# Nanobody mutations at the surface of a GIY-YIG domain

The surface covered by this nanobody (VHH) was a stretch of β-strand and its neighboring helices on a GIY-YIG domain-containing protein, where hydrophobic side chains lay among charged ones. All structures and outcomes here were computed, and none was measured.

Target sequence: MPFFCYIVECSDGTFYTGWTTDPPRREKQHNAGKGARYTSTRRPVKLVYLEEQPDKISALKRELAIKALKREQKKKLIGK

Starting nanobody: QVQLVESGGGLVQAGGSLRLSCGASGTTFGIITMGWYRQASGKQRELVASITNQGYASYADSVKGRFTISRDNAKNTVYLQMNSLKPEDTAVYYCKAYLLLDGILNEYWGQGTQVTVSS

Structure prediction before any mutation:
């Protein structure tokens, strides 16, 4: 079972970071308003970044690390 | 369609080194990550290392400090440098790529290359 850290770009241009085992399903959940409070008011959102992690613990740690990045650092990670 | 071809496997003594290569061909635009999985006999396939197209690498704890993944985007090729090999690294190593296109995530696998580490 794969573990991913991801970034979605929201309709207001801001970024939201999460982890999932199924990035397309998670994107659909966000766009259905069933993902997170932050993204529900900023729909549509679009996946702009994925990285694979070896296990859930690694994904959780990496999610926190990505969330701590400033916007310009997130842009570099995405390749913007 | 993406085809992945691995090379570089073989038999090596413990403490030795091998370098695996995986070339991607076909419709490679949209590949977002590439990486290496391994499967030892009787075990489930596990992620060894992955790398994004921007070069961010992640590793399983069991290989950190010994294995290095790298990517040549011009050649659509990833490499796995495996140093300080141990018998427990014995497995079939598979290259894998994720392609994200139009909101659909597709995964592609190579056929695998055997790495055998003798004690």
């Amino acid at each position: 079972m794969p573990f991913f850290c991801y970034i979605v770009e929201c309709s207001d241009g801001t970024f939201y970071t999460g982890w999932t085992t199924d990035p397309p399903r998670r994107e659909k959940q966000h766009n259905a308003g069933k993902g997170a409070r932050y993204t529900s008011t900023r729909r549509p959102v679009k996946l702009v970044y994925l990285e694979e992690q070896p296990d859930k613990i690694s994904a959780l740690k990496r999610e926190l690390a990505i969330k701590a990045l400033k916007r310009e650092q997130k842009k570099k990670l995405i390749g913007k | 369609q993406v085809q992945l071809v691995e090379s570089g496997g073989g038999l090596v003594q413990a403490g030795g080194s091998l370098r695996l290569s995986c070339g991607a061909s076909g419709t490679t635009f949209g590949i977002i990550t590439m990486g290496w999985y391994r499967q030892a006999s009787g075990k489930q396939r596990e992620l060894v290392a992955s790398i994004t197209n921007q070069g961010y690498a992640s590793y399983a704890d069991s290989v950190k400090g010994r294995f290095t993944i790298s990517r040549d985007n011009a050649k659509n090729t990833v490499y796995l440098q495996m140093n300080s090999l141990k018998p427990e690294d014995t497995a079939v190593y598979y290259c894998k790529a994720y392609l994200l296109l139009d909101g659909i995530l597709n995964e592609y696998w190579g056929q695998g290359t055997q790495v055998t580490v003798s004690s």

Numbering runs sequentially along each chain rather than by an antibody scheme. Mutations always refer to the binder. Each trial was compared with the reference, the best design up to that point, which changed only where stated.

## Trial 1: Y98→N

Y98, in CDR3, rested against target F4. Replacing it with asparagine was favored by the calculation, and this design became the reference. N98 gave up F4 but hydrogen-bonded to target E52, already held by binder Y37 and K96. A small amide probably suited the neighboring carboxylate better than a bulky ring did.

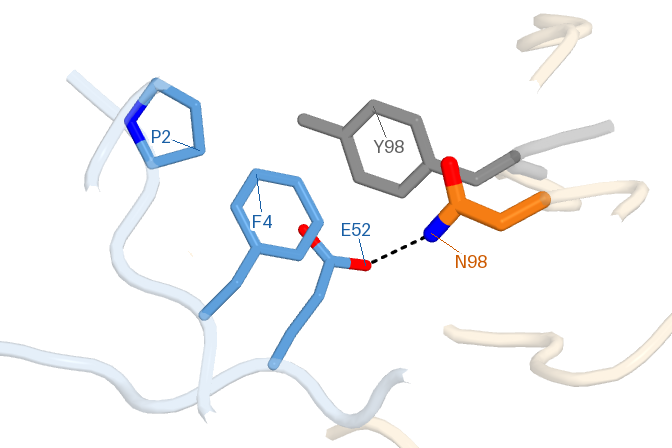
Y98→N near target P2, F4 and E52, with the old side chain gray, the new one orange and target residues blue. In every panel, a dashed line is a polar contact in that particular model; a bond that most other predictions lack is treated as absent in the text.

## Trial 2: Q54→T/L101→R

Q54 in CDR2 touched target G79, while L101 in CDR3 had no steady partner. The pair was expected to help and was carried forward. T54 lay against target L77 and hydrogen-bonded to its backbone, plausibly because threonine offers both a methyl and a hydroxyl. Binder Y56 also reached L77, and N98 met target F4. R101 made no lasting contact, but neither mutation was tested alone.

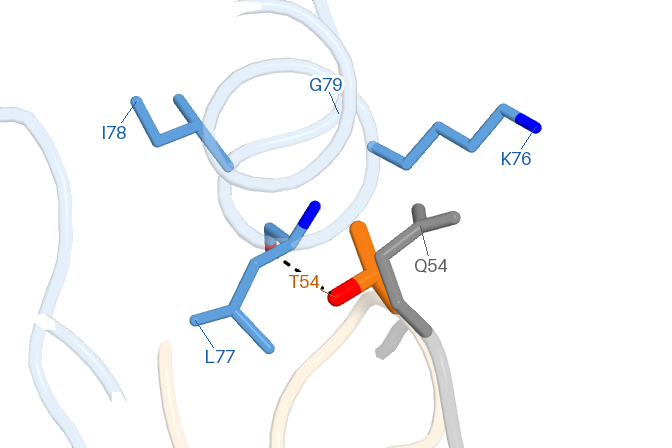
Q54→T beside target K76, L77, I78 and G79.

## Trial 3: T54→I/Y56→W

T54 held target L77, and its CDR2 neighbor Y56 touched target E51, R62 and L77, hydrogen-bonding to R62. The calculation strongly disfavored this pair. The binder shifted, bringing I54 to target F4, L50 and E52, and W56 to target L47 and L50. Removing both hydroxyls may have cost the loop its polar anchors.

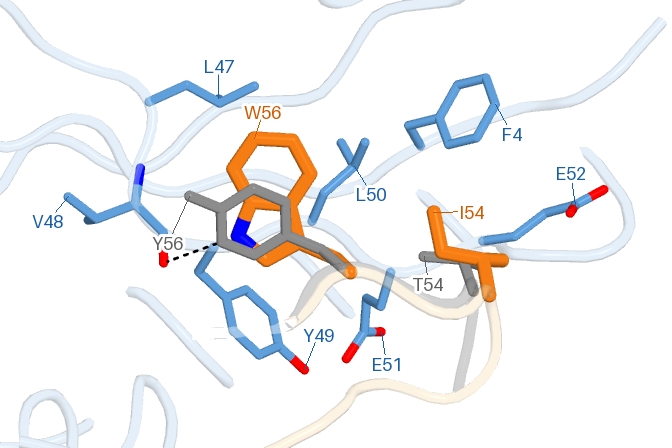
T54→I/Y56→W near target F4 and L47 through E52, with the old binder laid onto the new pose.

## Trial 4: N53→D

N53 in CDR2 had no steady contact with the target. Aspartate was expected to make little difference. D53 also found no partner, which probably explains why the charge was tolerated, although binder S58 lost a hydrogen bond to the target E52 backbone.

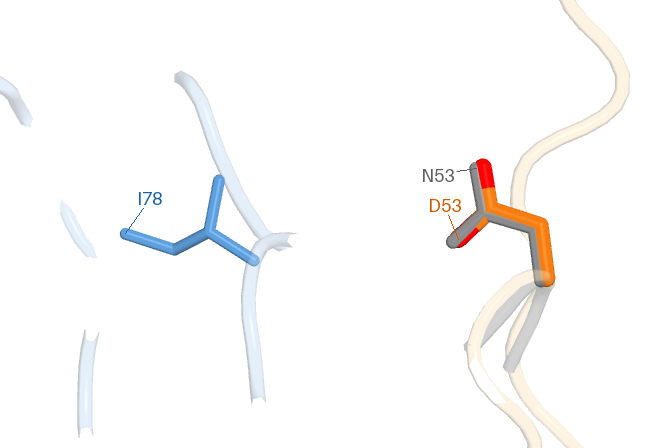
N53→D near target I78.

## Trial 5: T52→S/E107→A

T52 in CDR2 sat against target Y49 and E51, whereas E107 in CDR3 made no regular contact. Together the mutations were favored, giving a new reference. S52 hydrogen-bonded to target Y49, binder T33 met target L50, and binder S50 replaced S58 in bonding to the target E52 backbone. Dropping a methyl may have let CDR2 settle against the strand. A107 stayed free, but losing a negative charge near an acidic surface could also have contributed.

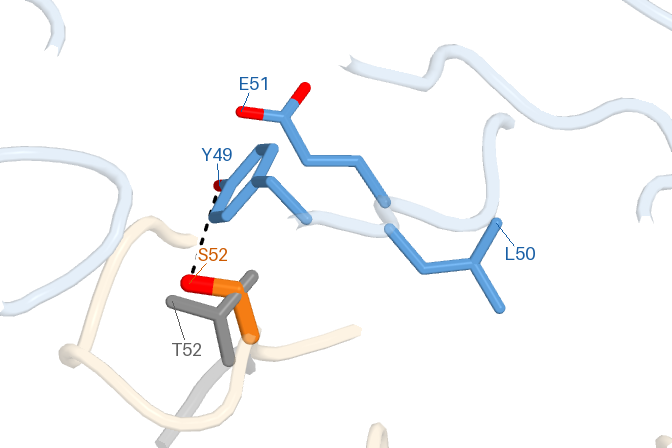
T52→S beside target Y49, L50 and E51.

## Trial 6: S50→N/Y59→M

In CDR2, S50 hydrogen-bonded to the target E52 backbone, and Y59 only grazed target P54. These changes were expected to hurt. N50 and M59 kept the same interactions, so the contacts did not explain the loss.

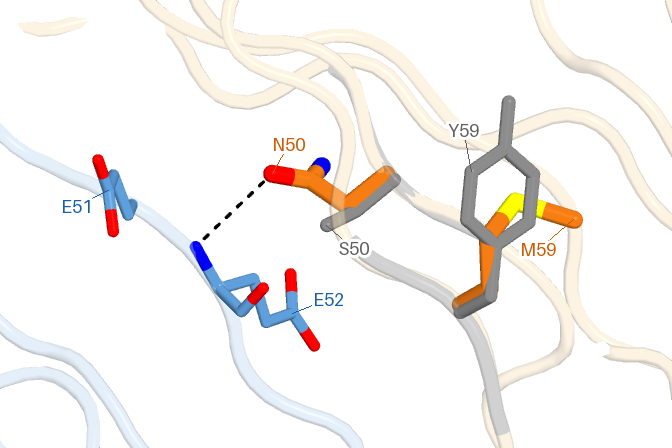
S50→N/Y59→M with target E51 and E52.

## Trial 7: S52→D/N98→D

S52 hydrogen-bonded to target Y49, and N98 to target E52 while touching F4. Two aspartates were heavily disfavored by the calculation. In a shifted pose, D52 formed a salt bridge with target R62 but sat close to the like-charged E51, and D98 merely brushed target L50. Binder S50 and T54 lost their bonds to the target backbone. Repulsion from the strand's glutamates was a likely cause.

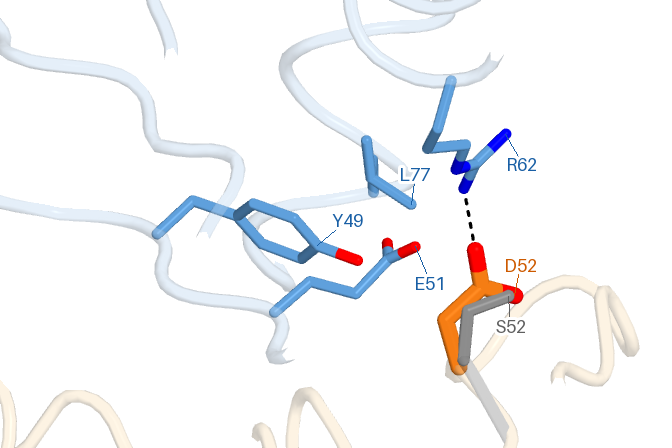
S52→D near target Y49, E51, R62 and L77, with the old binder laid onto the new pose.

## Trial 8: I104→A

I104 in CDR3 made only glancing contact with target P24. The calculation was essentially indifferent to alanine. A104 skimmed the same proline, suggesting that the larger side chain had contributed little.

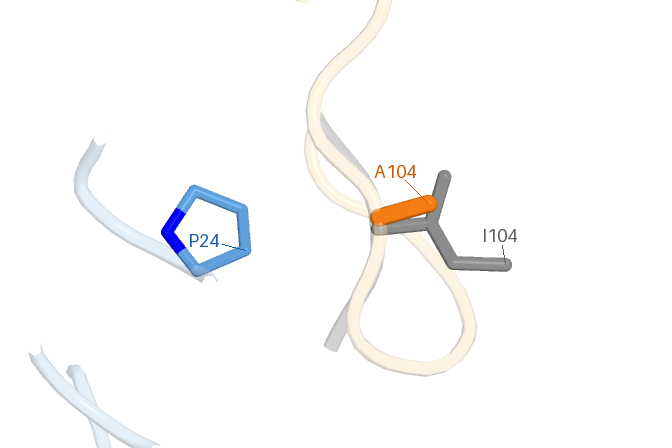
I104→A next to target P24.

## Trial 9: L105→I

L105 in CDR3 nestled against target F4, P23 and P24. Its isomer was expected to hurt. I105 kept both prolines but traded F4 for target L50, and binder S50 lost its bond to the target E52 backbone. Branching nearer the main chain probably fitted this hydrophobic patch less well.

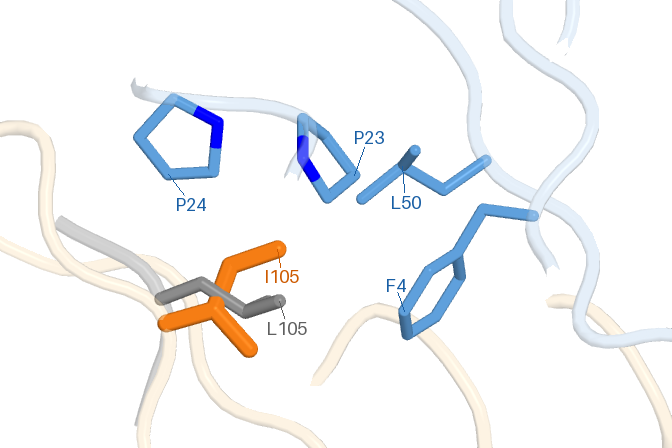
L105→I among target F4, P23, P24 and L50.

## Trial 10: T33→Y/L105→I

T33 in CDR1 touched target L50, and L105 covered target F4 and the two prolines. This combination was expected to hurt badly. The binder moved, placing Y33 against target E51 and E52 and I105 along target L47 through L50, while binder S52 and T54 lost their hydrogen bonds. Since L105→I alone had cost less, the bulky tyrosine probably added to the damage.

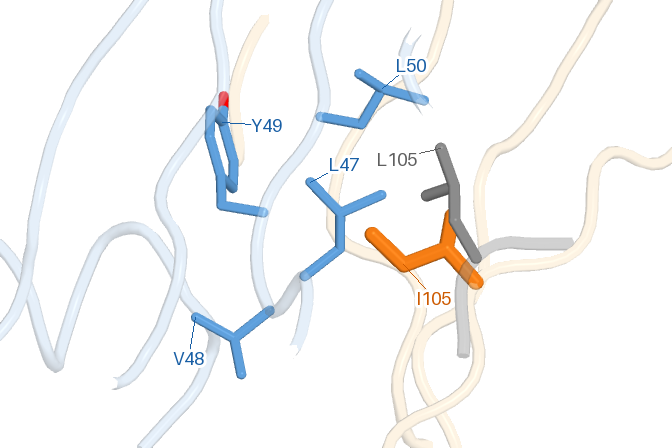
L105→I along target L47, V48, Y49 and L50, with the old binder laid onto the new pose.

## Trial 11: S52→R/L105→F

S52 was bonded to target Y49, and L105 lay against target F4, P23 and P24. Enlarging both was strongly disfavored. R52 hydrogen-bonded to the target L50 backbone and touched E51 without forming a salt bridge, while F105 exchanged target P23 for L50. Binder S50 and T54 lost their bonds to the target backbone, perhaps through crowding by either new residue.

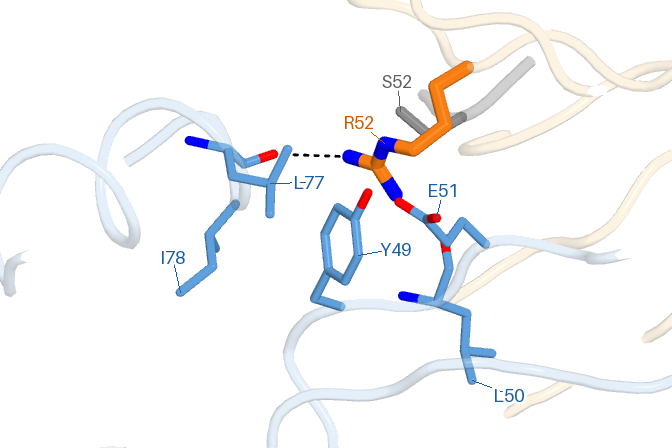
S52→R near target Y49, L50, E51, L77 and I78.

## Trial 12: S58→N

S58 in CDR2 hydrogen-bonded to target Q53. Asparagine was neither favored nor disfavored to any clear degree. N58 kept that bond and added one to target E51. The addition may have gained little because exposed polar groups already bond well to water.

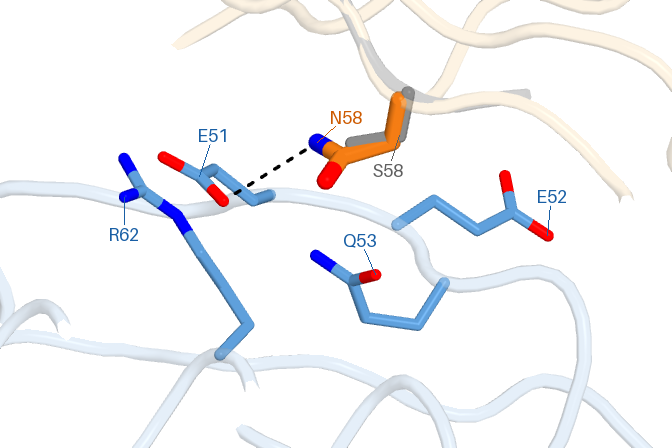
S58→N beside target E51, E52, Q53 and R62.

## Trial 13: I32→L/N98→L

I32 in CDR1 lacked a steady partner in the reference, while N98 touched target F4 and bonded to E52. The calculation disfavored the two leucines. L32 reached target L50, and L98 touched target F4 and E52 but could not hydrogen-bond through its side chain. That may have outweighed the added hydrophobic contact, though binder Y56 also left target L77 and L105 left F4.

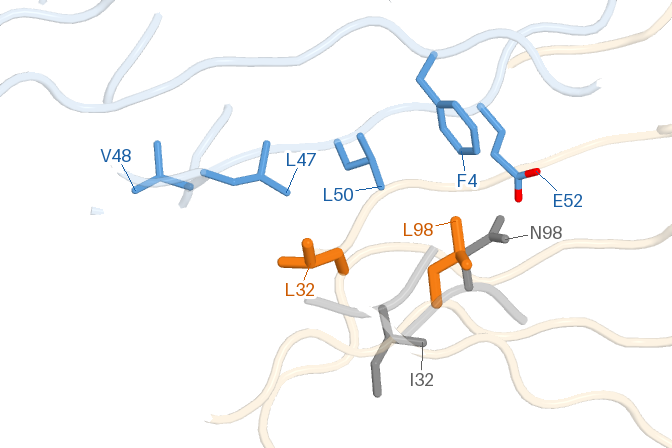
I32→L/N98→L with target F4, L47, V48, L50 and E52.

## Trial 14: N53→V/N98→K

N53 lightly brushed target Y49 and I78, and N98 spanned target F4 and E52. The pair was expected to hurt greatly. The binder could not be placed reliably, so there were no contacts to interpret and neither mutation could be singled out.

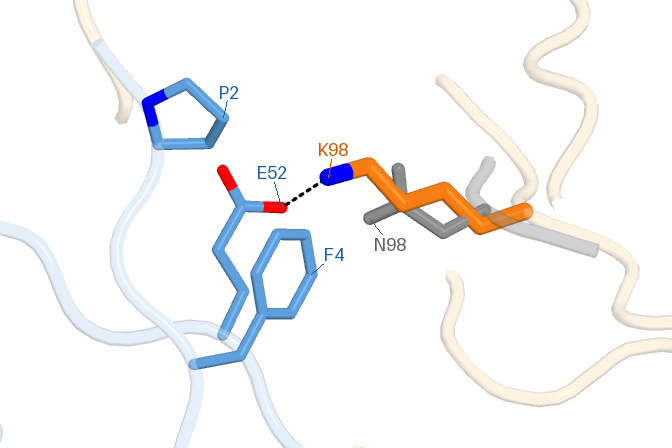
N98→K with target P2, F4 and E52.

## Trial 15: L105→V

L105, resting on target F4, P23 and P24, was shortened to valine. This was disfavored by the calculation. V105 touched target P24 and L50 but lost F4 and P23, and binder S50 again lost its bond to the target backbone. Like isoleucine, valine branches early and apparently lacked leucine's reach toward F4.

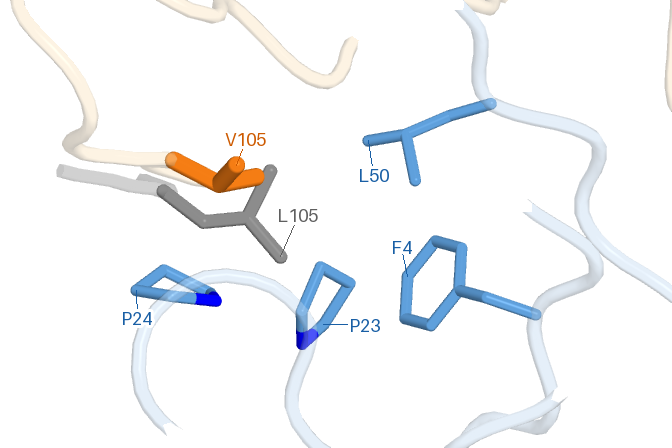
L105→V among target F4, P23, P24 and L50.

## Trial 16: L100→I/G103→I

In CDR3, L100 contacted target L47, and G103 skirted target P24 and E27. Isoleucine at both was expected to hurt. I100 moved to target P24, which I103 only grazed. Binder L105 lost target P23, and S50 lost its bond to the target backbone. Either substitution may have reshaped the loop.

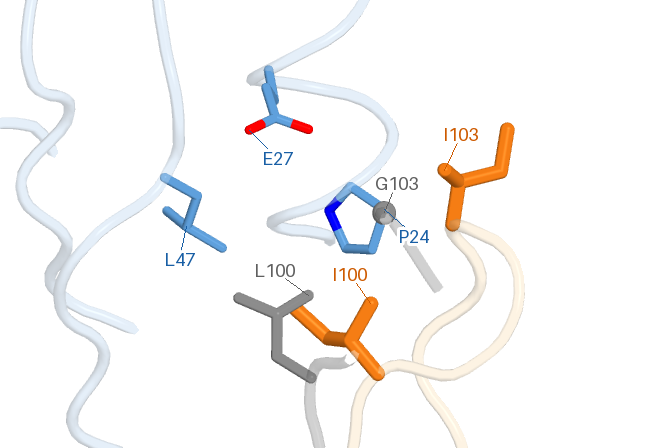
L100→I/G103→I near target P24, E27 and L47.

## Trial 17: S58→A/N98→L

S58 and N98 hydrogen-bonded to target Q53 and E52, respectively. The calculation disfavored making both nonpolar. A58 hardly reached the strand, L98 retained only target F4, and binder T33, Y56 and L100 each lost hydrophobic contact. The missing hydrogen bonds were a plausible cause, though their shares could not be separated.

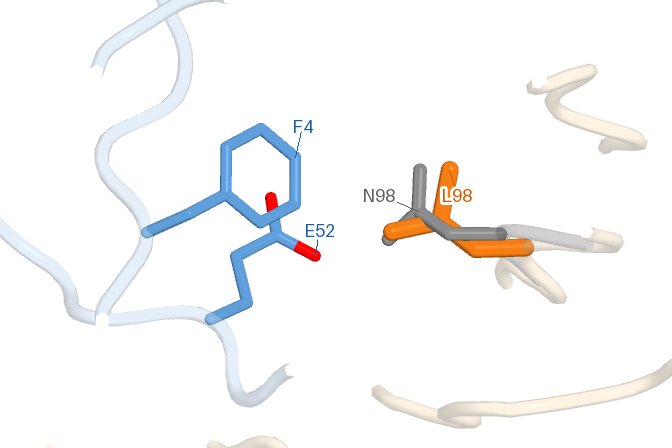
N98→L beside target F4 and E52.

## Trial 18: S58→A/K96→R

S58 bonded to target Q53, and K96 in CDR3 formed a salt bridge with target E52. This pair was expected to hurt. R96 preserved the bridge, but A58 lost its bond and binder Y56 left target L77. As in trial 17, the missing hydroxyl may have mattered, though arginine's bulk could not be excluded.

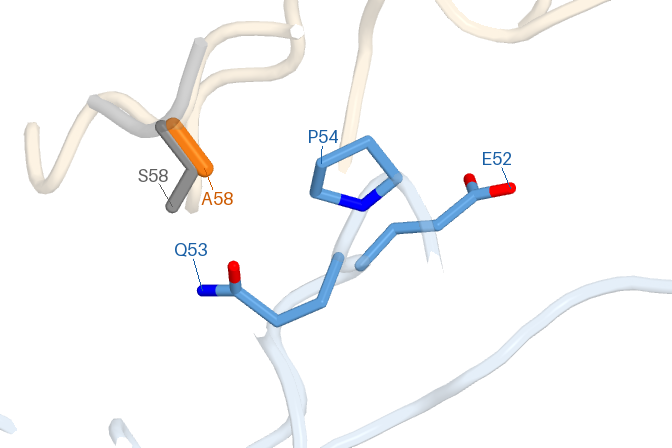
S58→A near target E52, Q53 and P54.

## The best design

The reference from trial 5, carrying T52→S/Q54→T/Y98→N/L101→R/E107→A, was the best overall. The calculation favored it strongly over the start and modelled its interface with confidence.

Final nanobody: QVQLVESGGGLVQAGGSLRLSCGASGTTFGIITMGWYRQASGKQRELVASISNTGYASYADSVKGRFTISRDNAKNTVYLQMNSLKPEDTAVYYCKANLLRDGILNAYWGQGTQVTVSS

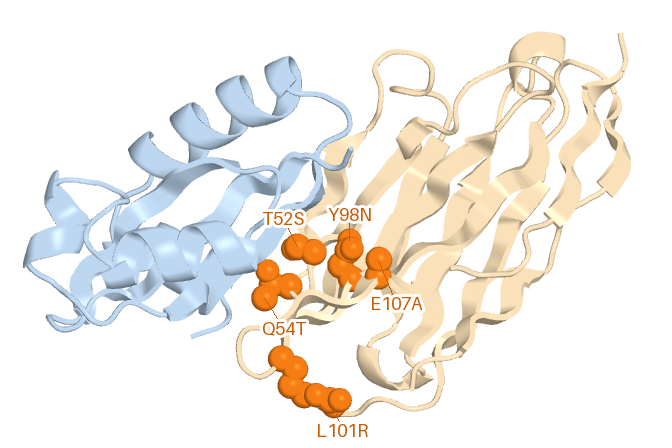
The final complex, with the target pale blue, the binder pale orange and side chains that differ from the start as orange spheres.

## What this target wants

The predictions favored a polar cluster around target E52: binder Y37 and N98 hydrogen-bonding to it, K96 supplying a positive charge, and S50 bonding to its backbone. Along CDR2 they favored small hydroxyl residues, S52 at target Y49 and T54 at target L77, with Y56 reaching target R62. Serine and asparagine served about equally at binder position 58, facing target Q53.

Hydrophobic contacts flanked this cluster. Leucine was preferred at binder position 105, against target F4, P23 and P24. Binder I31, T33 and L100 covered target V48, L50 and L47, respectively, and the binder's own framework L47 lay over target E52 through P54. Binder positions 53 and 104 tolerated aspartate and alanine, respectively.

The predictions argued against isoleucine or valine at binder position 105. On the evidence of paired mutations, they also argued against acidic residues facing target E51 and E52, bulky ones at binder positions 33 and 52, and nonpolar replacements for the hydrogen-bonding side chains.